Engineer: The site on this bacterial DUF3152 domain-containing protein is mostly loops, mixing greasy side chains with histidines, basic residues and exposed backbone. How does a minibinder cover the nonpolar parts while satisfying the polar groups beside them?

The target is: MAAKAGRGGVTTITPGTGARGGTGRIIAYSVEVRQGTGLEARAVAGQIAEILSDPRGWQGSGRWTFRRVTPDLARVRFVIAAPAEVDRMCLPLRTLGYLSCRQGRYIVMNALRWQGAMPHWDGSVDSYRAYLVNHEMGHALGHGHAACPGHGAQAPVMMQQTKSLHGCRSNGWPFPQRGPVVPALAGLRLQ

The starting binder is: MDFSRIVFVSPSRDRRGRRVYQAVYRDERGRIRVAHIYREELANPEHAAKVREGLKIGEEADS

In silico complex, binder last:
Amino acid sequence: MAAKAGRGGVTTITPGTGARGGTGRIIAYSVEVRQGTGLEARAVAGQIAEILSDPRGWQGSGRWTFRRVTPDLARVRFVIAAPAEVDRMCLPLRTLGYLSCRQGRYIVMNALRWQGAMPHWDGSVDSYRAYLVNHEMGHALGHGHAACPGHGAQAPVMMQQTKSLHGCRSNGWPFPQRGPVVPALAGLRLQ
Amino acid sequence: MDFSRIVFVSPSRDRRGRRVYQAVYRDERGRIRVAHIYREELANPEHAAKVREGLKIGEEADS
């Protein structure tokens, strides 16, 4: 898959093969990496594809499958940008050099959050990236925000975790209990 | 913490479940930091005003 420089310093990733491991309605998305982020576009797009195709992601419901396309065909456009550009793109929403936003079909991601999450995140940076991608895609799929269900509980993916965990544990996944099928328990023995 | 450097504030809980405010703020080098603000800090009117403004900003910001 070839990276291609986009308009205005954007690197647009060309479409890949069709849907990966999903069933259901096709949601077309694109990935653009703005100039000035220091991020490698192929790596960003690859990680977004891994997140969206994970059984713990929205694809795991069986209701959606995700296809990477050019921006003009995309229902959802992921754009990762430096903080100042995020602030400009997200107006009139205030992103404060810190937050990301959704503006119509655009998901505008702050490159600093992508690179390092934030100080209160209690998981890995990869888990934060899963949260960011799944949370914003959740909005595109019609989901609103959720609250922390209780101190020490796992956060719903639709909770605004970049702002605060509210006493919840972090979570990047709509279906965090799903995952690759582990070997069957057929050999279980008493120890 | 320098309250004039607060970016925004959110309601939160500390590790023991006690209600606190969480401030996202910039240190003197511009780096993002997080700190808890307990209600006792609000006895200072300037701090209380900064926390109230930070909470409004946090409620208006969307992500």

Analyst: The structures and binding effects here all come from computation, with nothing measured. Each step is compared with the parent, the best design so far. The binder has 63 residues, so higher numbers always belong to the target.

Engineer: Suppose I claim that S12R and the parent bind about equally. True or false?

Analyst: False; the variant is predicted to bind far worse. The binder's Ser12, in the first strand, hydrogen-bonds to the target's Ser164. With arginine there, no reliable binding arrangement emerges. A long, charged side chain probably cannot fit where the small hydroxyl does.

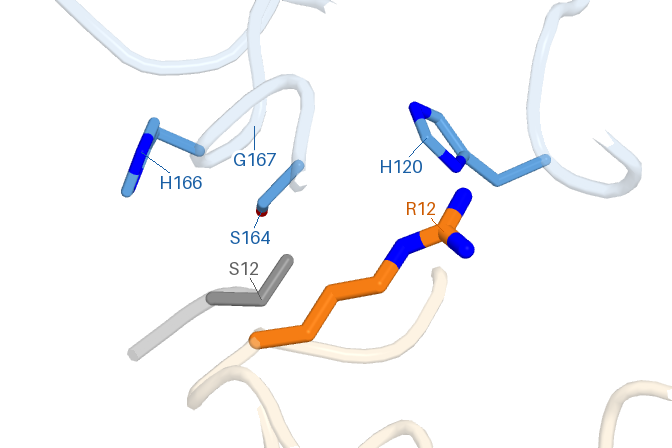
S12R near the target's His120, Ser164, His166 and Gly167, with the old side chain gray, the new one orange and target residues blue. The close-ups each come from a single predicted structure, whose polar contacts are dashed; some don't hold up in repeat predictions, and the text doesn't count them.

Engineer: True or false: P11A/R13V/G58L would favor binding.

Analyst: False; it is predicted to disfavor binding. In the parent, first-strand Pro11 rests against the target's His166 and hydrogen-bonds to it through the backbone, while Arg13 touches His151. Gly58, in the second helix, makes a backbone bond to the target's Lys163. The variant's placement is too uncertain to show which replacement is responsible.

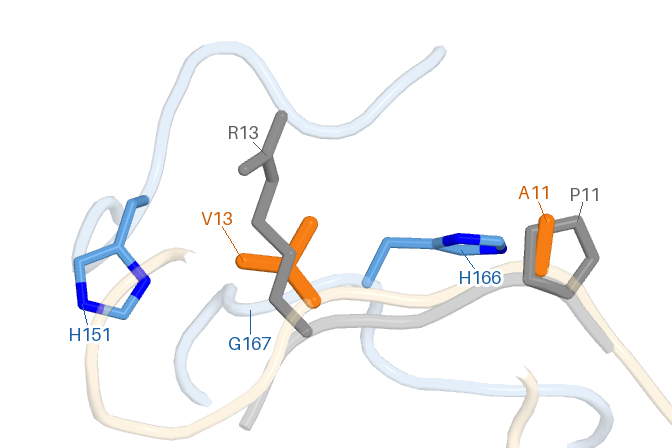
R13V and P11A beside the target's His151, His166 and Gly167.

Engineer: Does binding rise after D62N?

Analyst: No, it stays about flat in the prediction. This residue in the binder's tail only grazes the target around Leu93, Ser100, Gln160 and Lys163, whether acid or amide. Its charge seems to matter little here.

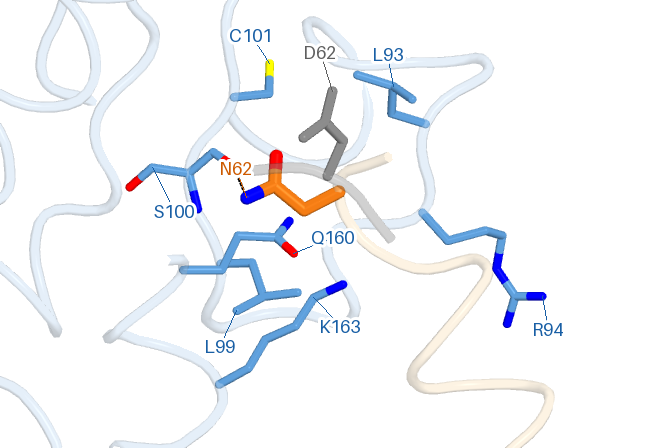
D62N among target residues including Leu93, Ser100, Gln160 and Lys163.

Engineer: Were the binder to carry F8M, how would it fare?

Analyst: Better, by prediction, so it becomes the parent. In the first strand, methionine meets the same target residues as phenylalanine: Leu96, Tyr98 and Lys163. Nearby, the binder's Val7 gains contact with Tyr98, and Val24 and Ile32 reach the target's Met118. A flexible chain may let the sheet settle more closely than a rigid ring does.

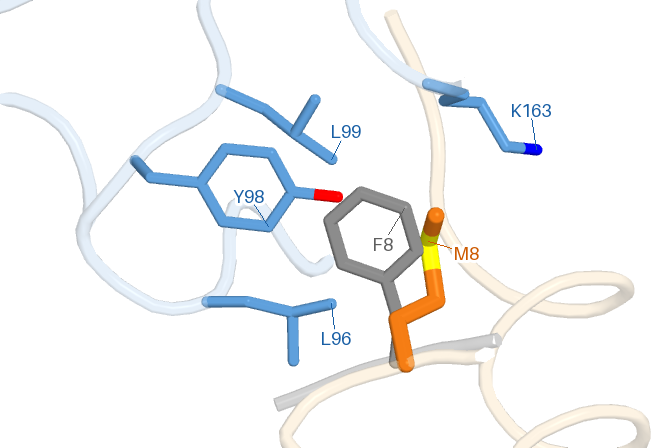
F8M with the target's Leu96, Tyr98, Leu99 and Lys163.

Engineer: If S63A were made, would binding suffer?

Analyst: No, it is expected to hold steady. The binder's terminal residue keeps its backbone hydrogen bond to the target's His145, and alanine touches Leu99. The serine hydroxyl appears dispensable.

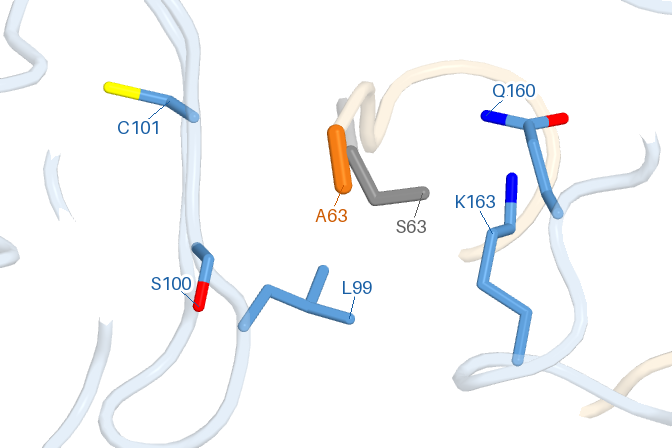
S63A near the target's Leu99, Ser100, Cys101, Gln160 and Lys163.

Engineer: How's binding affected by R26E?

Analyst: Very negatively, in the model. Arg26, in the binder's second strand, hydrogen-bonds to the backbone of the target's Leu96. Glutamate makes no lasting contact, and the binder's Ile32 shifts from Tyr98 to Pro119. Arginine can donate to a backbone carbonyl, whereas a carboxylate cannot and may be repelled.

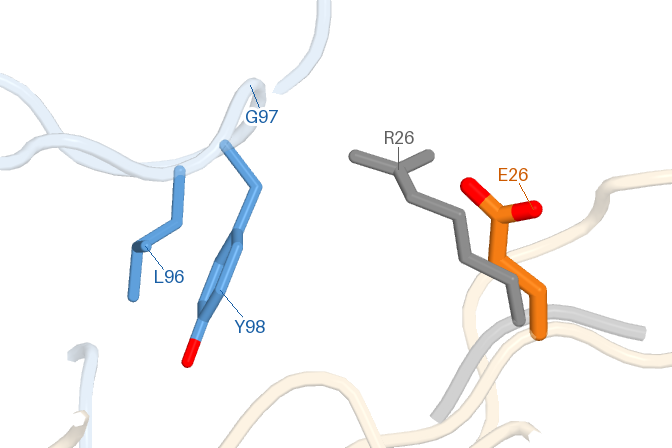
R26E beside the target's Leu96, Gly97 and Tyr98.

Engineer: My next claim is that V34K binds about as well as the parent. Is that true?

Analyst: No, predicted binding is far worse. Val34, in the binder's third strand, lies against the target's Pro119, and the lysine variant has no dependable placement. That nonpolar contact probably suits a compact hydrophobe much better than a long, charged chain.

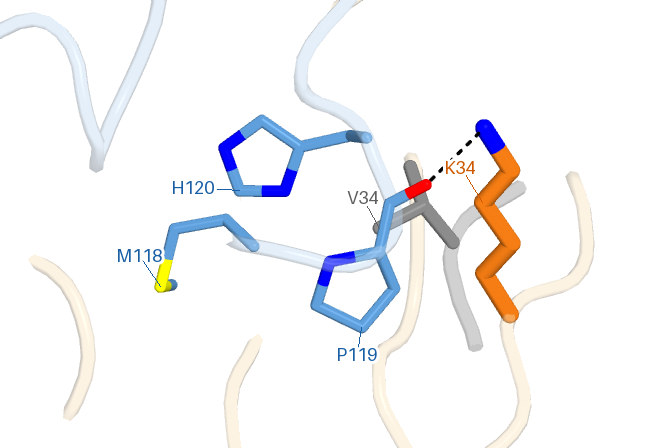
V34K near the target's Met118, Pro119 and His120.

Engineer: Is it true that G17A would favor binding?

Analyst: No, it is predicted to disfavor binding strongly. Gly17, in the binder's second strand, only brushes the target's His151, and alanine has no stable contact, which hardly explains the size of the drop. However, the binder's Ser12 loses its bond to Ser164. Glycine may allow a backbone shape that positions the neighboring strand.

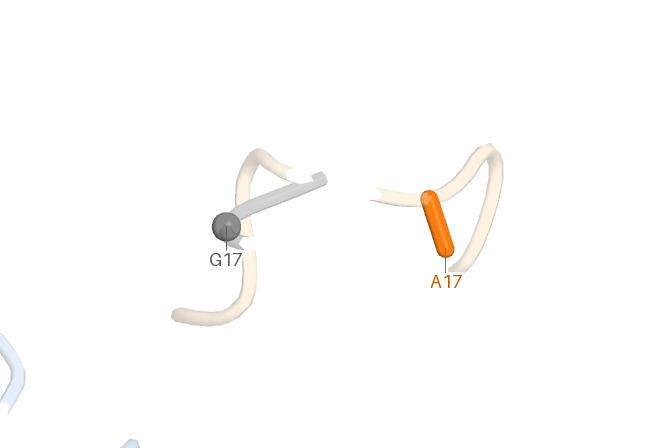
G17A with the old binder laid onto the new pose, and no target residue close enough to be drawn.

Engineer: Determine whether binding rises after R26L.

Analyst: No, computed binding falls. Leucine also gives up Arg26's bond to the target's Leu96 backbone and finds no lasting partner. The drop is smaller than with glutamate, suggesting that losing the donor hurts and adding negative charge hurts further.

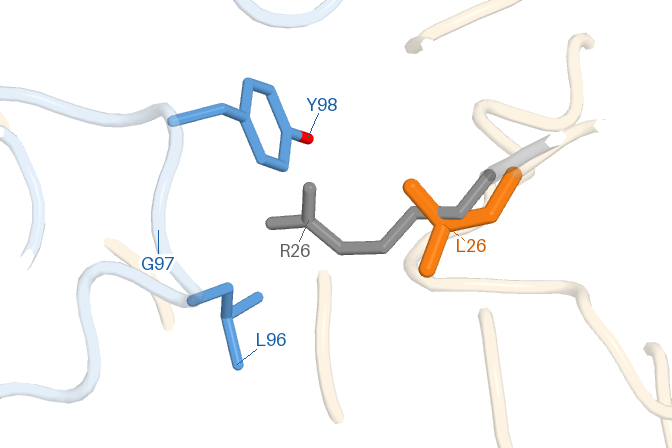
R26L beside the target's Leu96, Gly97 and Tyr98.

Engineer: How would a binder carrying S63V fare?

Analyst: It is predicted to do better, and becomes the parent, with Met8 retained. Valine nestles against the target's Leu99 and Ser100, and the terminal backbone trades its bond to His145 for bonds to His135 and His139 in a target helix. Since alanine made little difference, the larger, branched side chain may be what seats the tail.

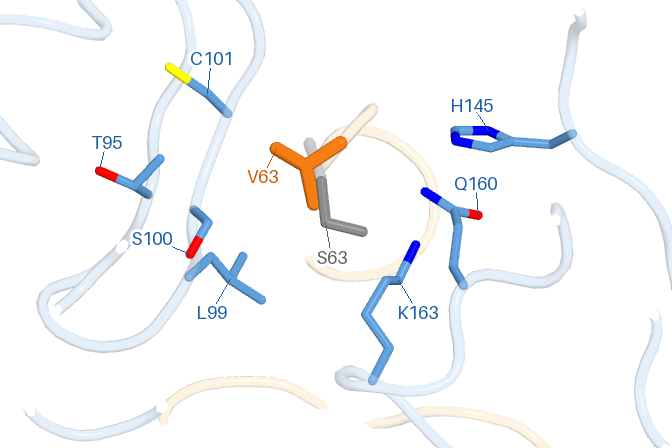
S63V among target residues including Leu99, Ser100, Cys101 and His145.

Engineer: Would binding suffer with M8D/Q22E/D62Q?

Analyst: No, predicted binding improves, and all three carry into the new parent. In the outgoing parent, Met8 touches only the target's Lys163. Asp8 forms a salt bridge with that lysine, hydrogen-bonds to Tyr98, and contacts Leu96. In the second strand, Gln22's bonds to the target's His120 and Lys163 backbone give way to a Glu22 bond with Ser164. In the tail, Gln62 bonds to the target's Gln160, where Asp62 bonded to His145.

Elsewhere, the binder's Arg26 switches to the Gly97 backbone, and Ser12 gains a bond to the His166 backbone. Better polar pairing is a plausible explanation, but no single replacement can take the credit.

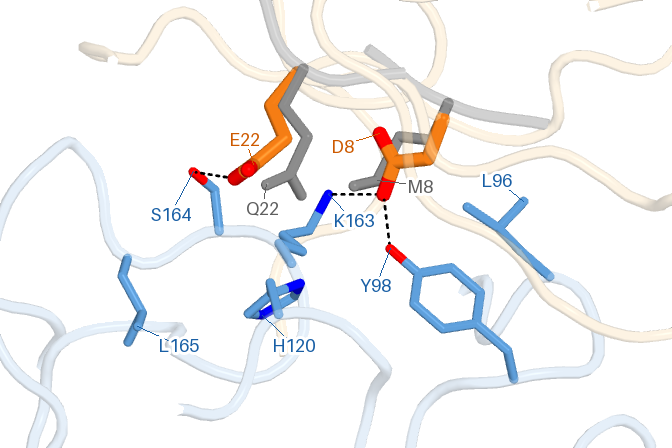
Q22E and M8D with target residues including Tyr98, His120, Lys163 and Ser164.

Engineer: What does S10A/V24A/V63F do to binding?

Analyst: The predicted effect is strongly negative, and the complex becomes too uncertain to read. In the parent, first-strand Ser10 only skims the target, second-strand Val24 covers its Tyr98 and Met118, and Val63 sits against Leu99 and Cys101. Ala24 might leave a gap, or Phe63 might crowd its site, but these effects cannot be separated.

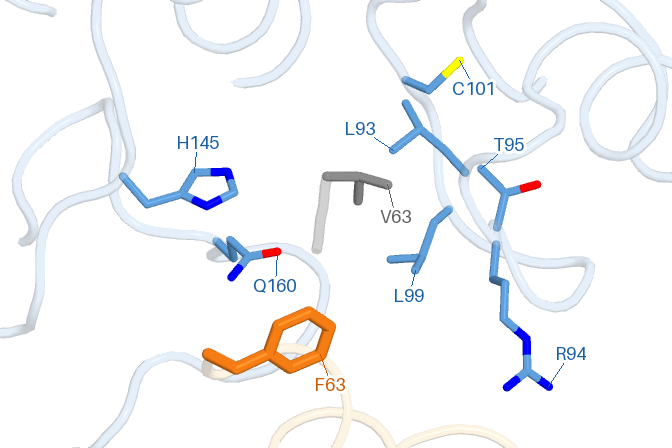
V63F, with the variant laid onto the earlier design's pose, near target residues including Leu93, Leu99, Cys101 and Gln160.

Engineer: I claim G58E binds about as well as the parent. True or false?

Analyst: False; it is modelled as far worse. Glu58 keeps glycine's backbone bond to the target's Lys163 and adds a salt bridge with it. But the binder's Asp8 loses its own bridge to that lysine, while Arg26 and Gln62 lose their bonds to Gly97 and Gln160. The new acid seems to compete for an occupied partner and unsettle the interface.

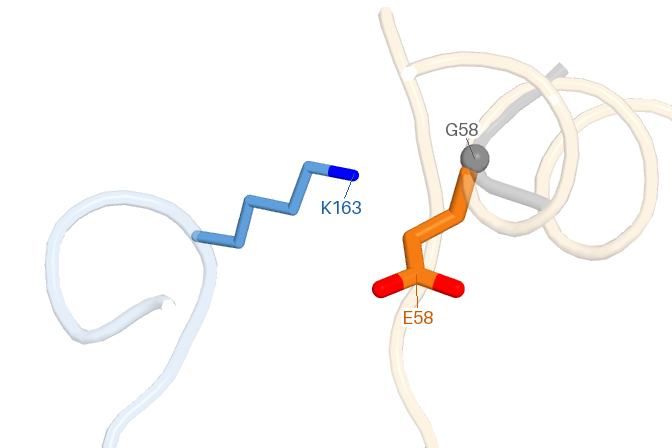
G58E beside the target's Lys163.

Engineer: True or false: A48Y/I57Q/V63A would favor binding.

Analyst: False; predicted binding is worse. In the binder's second helix, position 48 has no lasting target contact either way, while Gln57 only grazes the target's Leu96, which Ile57 covered. Ala63 keeps Cys101 but loses Leu99, and its backbone bonds to His145 in place of His135 and His139. Gln62 also lets go of the target's Gln160. Reduced nonpolar contact could explain the drop, though no replacement is isolated.

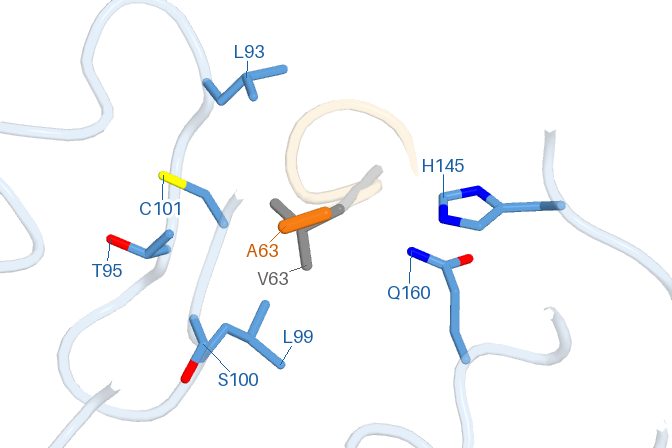
V63A among target residues including Leu99, Cys101, His145 and Gln160.

Engineer: Does binding rise after D8Y?

Analyst: No, it falls sharply in the prediction. Tyrosine bonds to the backbone of the target's Thr162 and Lys163, but gives up Asp8's salt bridge and its contacts with Leu96 and Tyr98. The binder's Ile57 also leaves Leu96, and Glu60 loses a salt bridge with the target's Arg94. Together with the earlier gain from replacing phenylalanine, this suggests an aromatic ring fits poorly here.

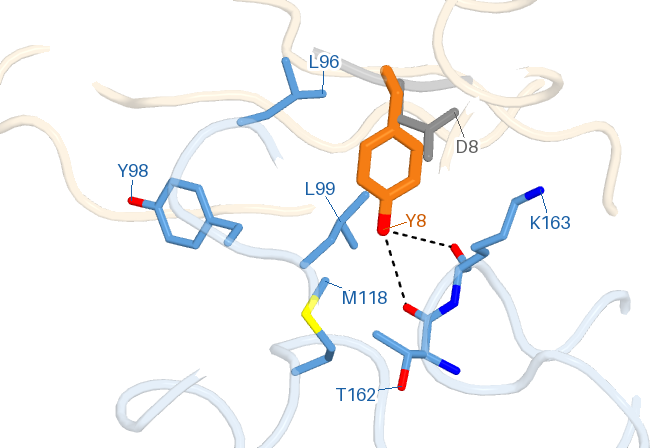
D8Y near target residues including Leu96, Tyr98, Thr162 and Lys163.

Engineer: Were the binder to carry R13A, how would it fare?

Analyst: It is expected to be on par, so the parent stays. Both arginine and alanine at this first-strand position only brush the target's His151, His166 and Gly167, so the long side chain apparently adds little.

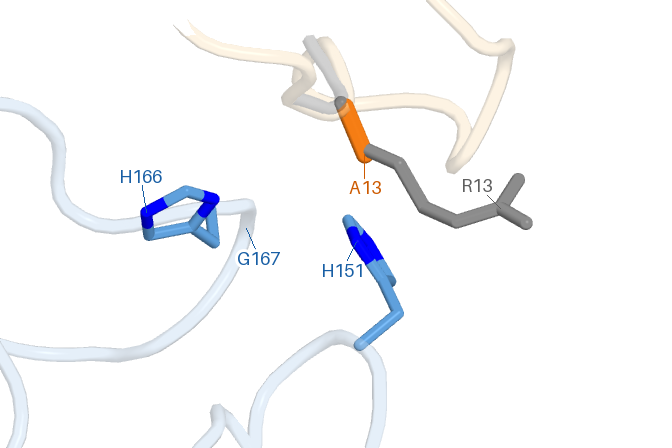
R13A near the target's His151, His166 and Gly167.

Engineer: Which design is best overall?

Analyst: The one carrying F8D/Q22E/D62Q/S63V relative to the start. It is predicted to bind far better than the starting binder, with a confidently modelled interface.

Its sequence is: MDFSRIVDVSPSRDRRGRRVYEAVYRDERGRIRVAHIYREELANPEHAAKVREGLKIGEEAQV

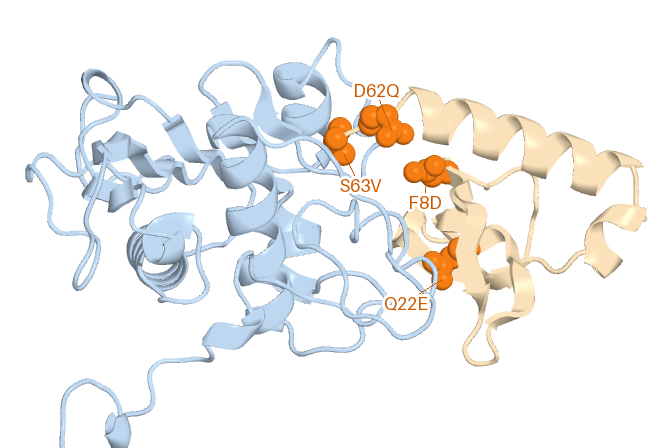
The whole final complex, with the target pale blue, the binder pale orange and side chains that differ from the start as orange spheres.

Engineer: So what does this target want from a binder?

Analyst: The predictions favor aliphatic side chains at binder positions 7, 24, 32, 34 and 57, covering the target's Leu96, Tyr98, Met118 and Pro119. They also favor valine at 63, against Leu99 and Cys101, with its backbone reaching His135 and His139.

Among polar contacts, they favor a short acid at binder position 8 for Lys163 and Tyr98, serine at 12 for Ser164, and arginine at 26 for the backbone around Leu96 and Gly97. Glu22 and Gln62 belong to the favored combination, though their individual worth is unresolved. The binder's glycines at 17 and 58 are best kept, while position 13 tolerates alanine.

The predictions argue against a ring at binder position 8, long positive side chains at 12 or 34, loss of the donor at 26, and an acid at 58 that competes for the target's Lys163.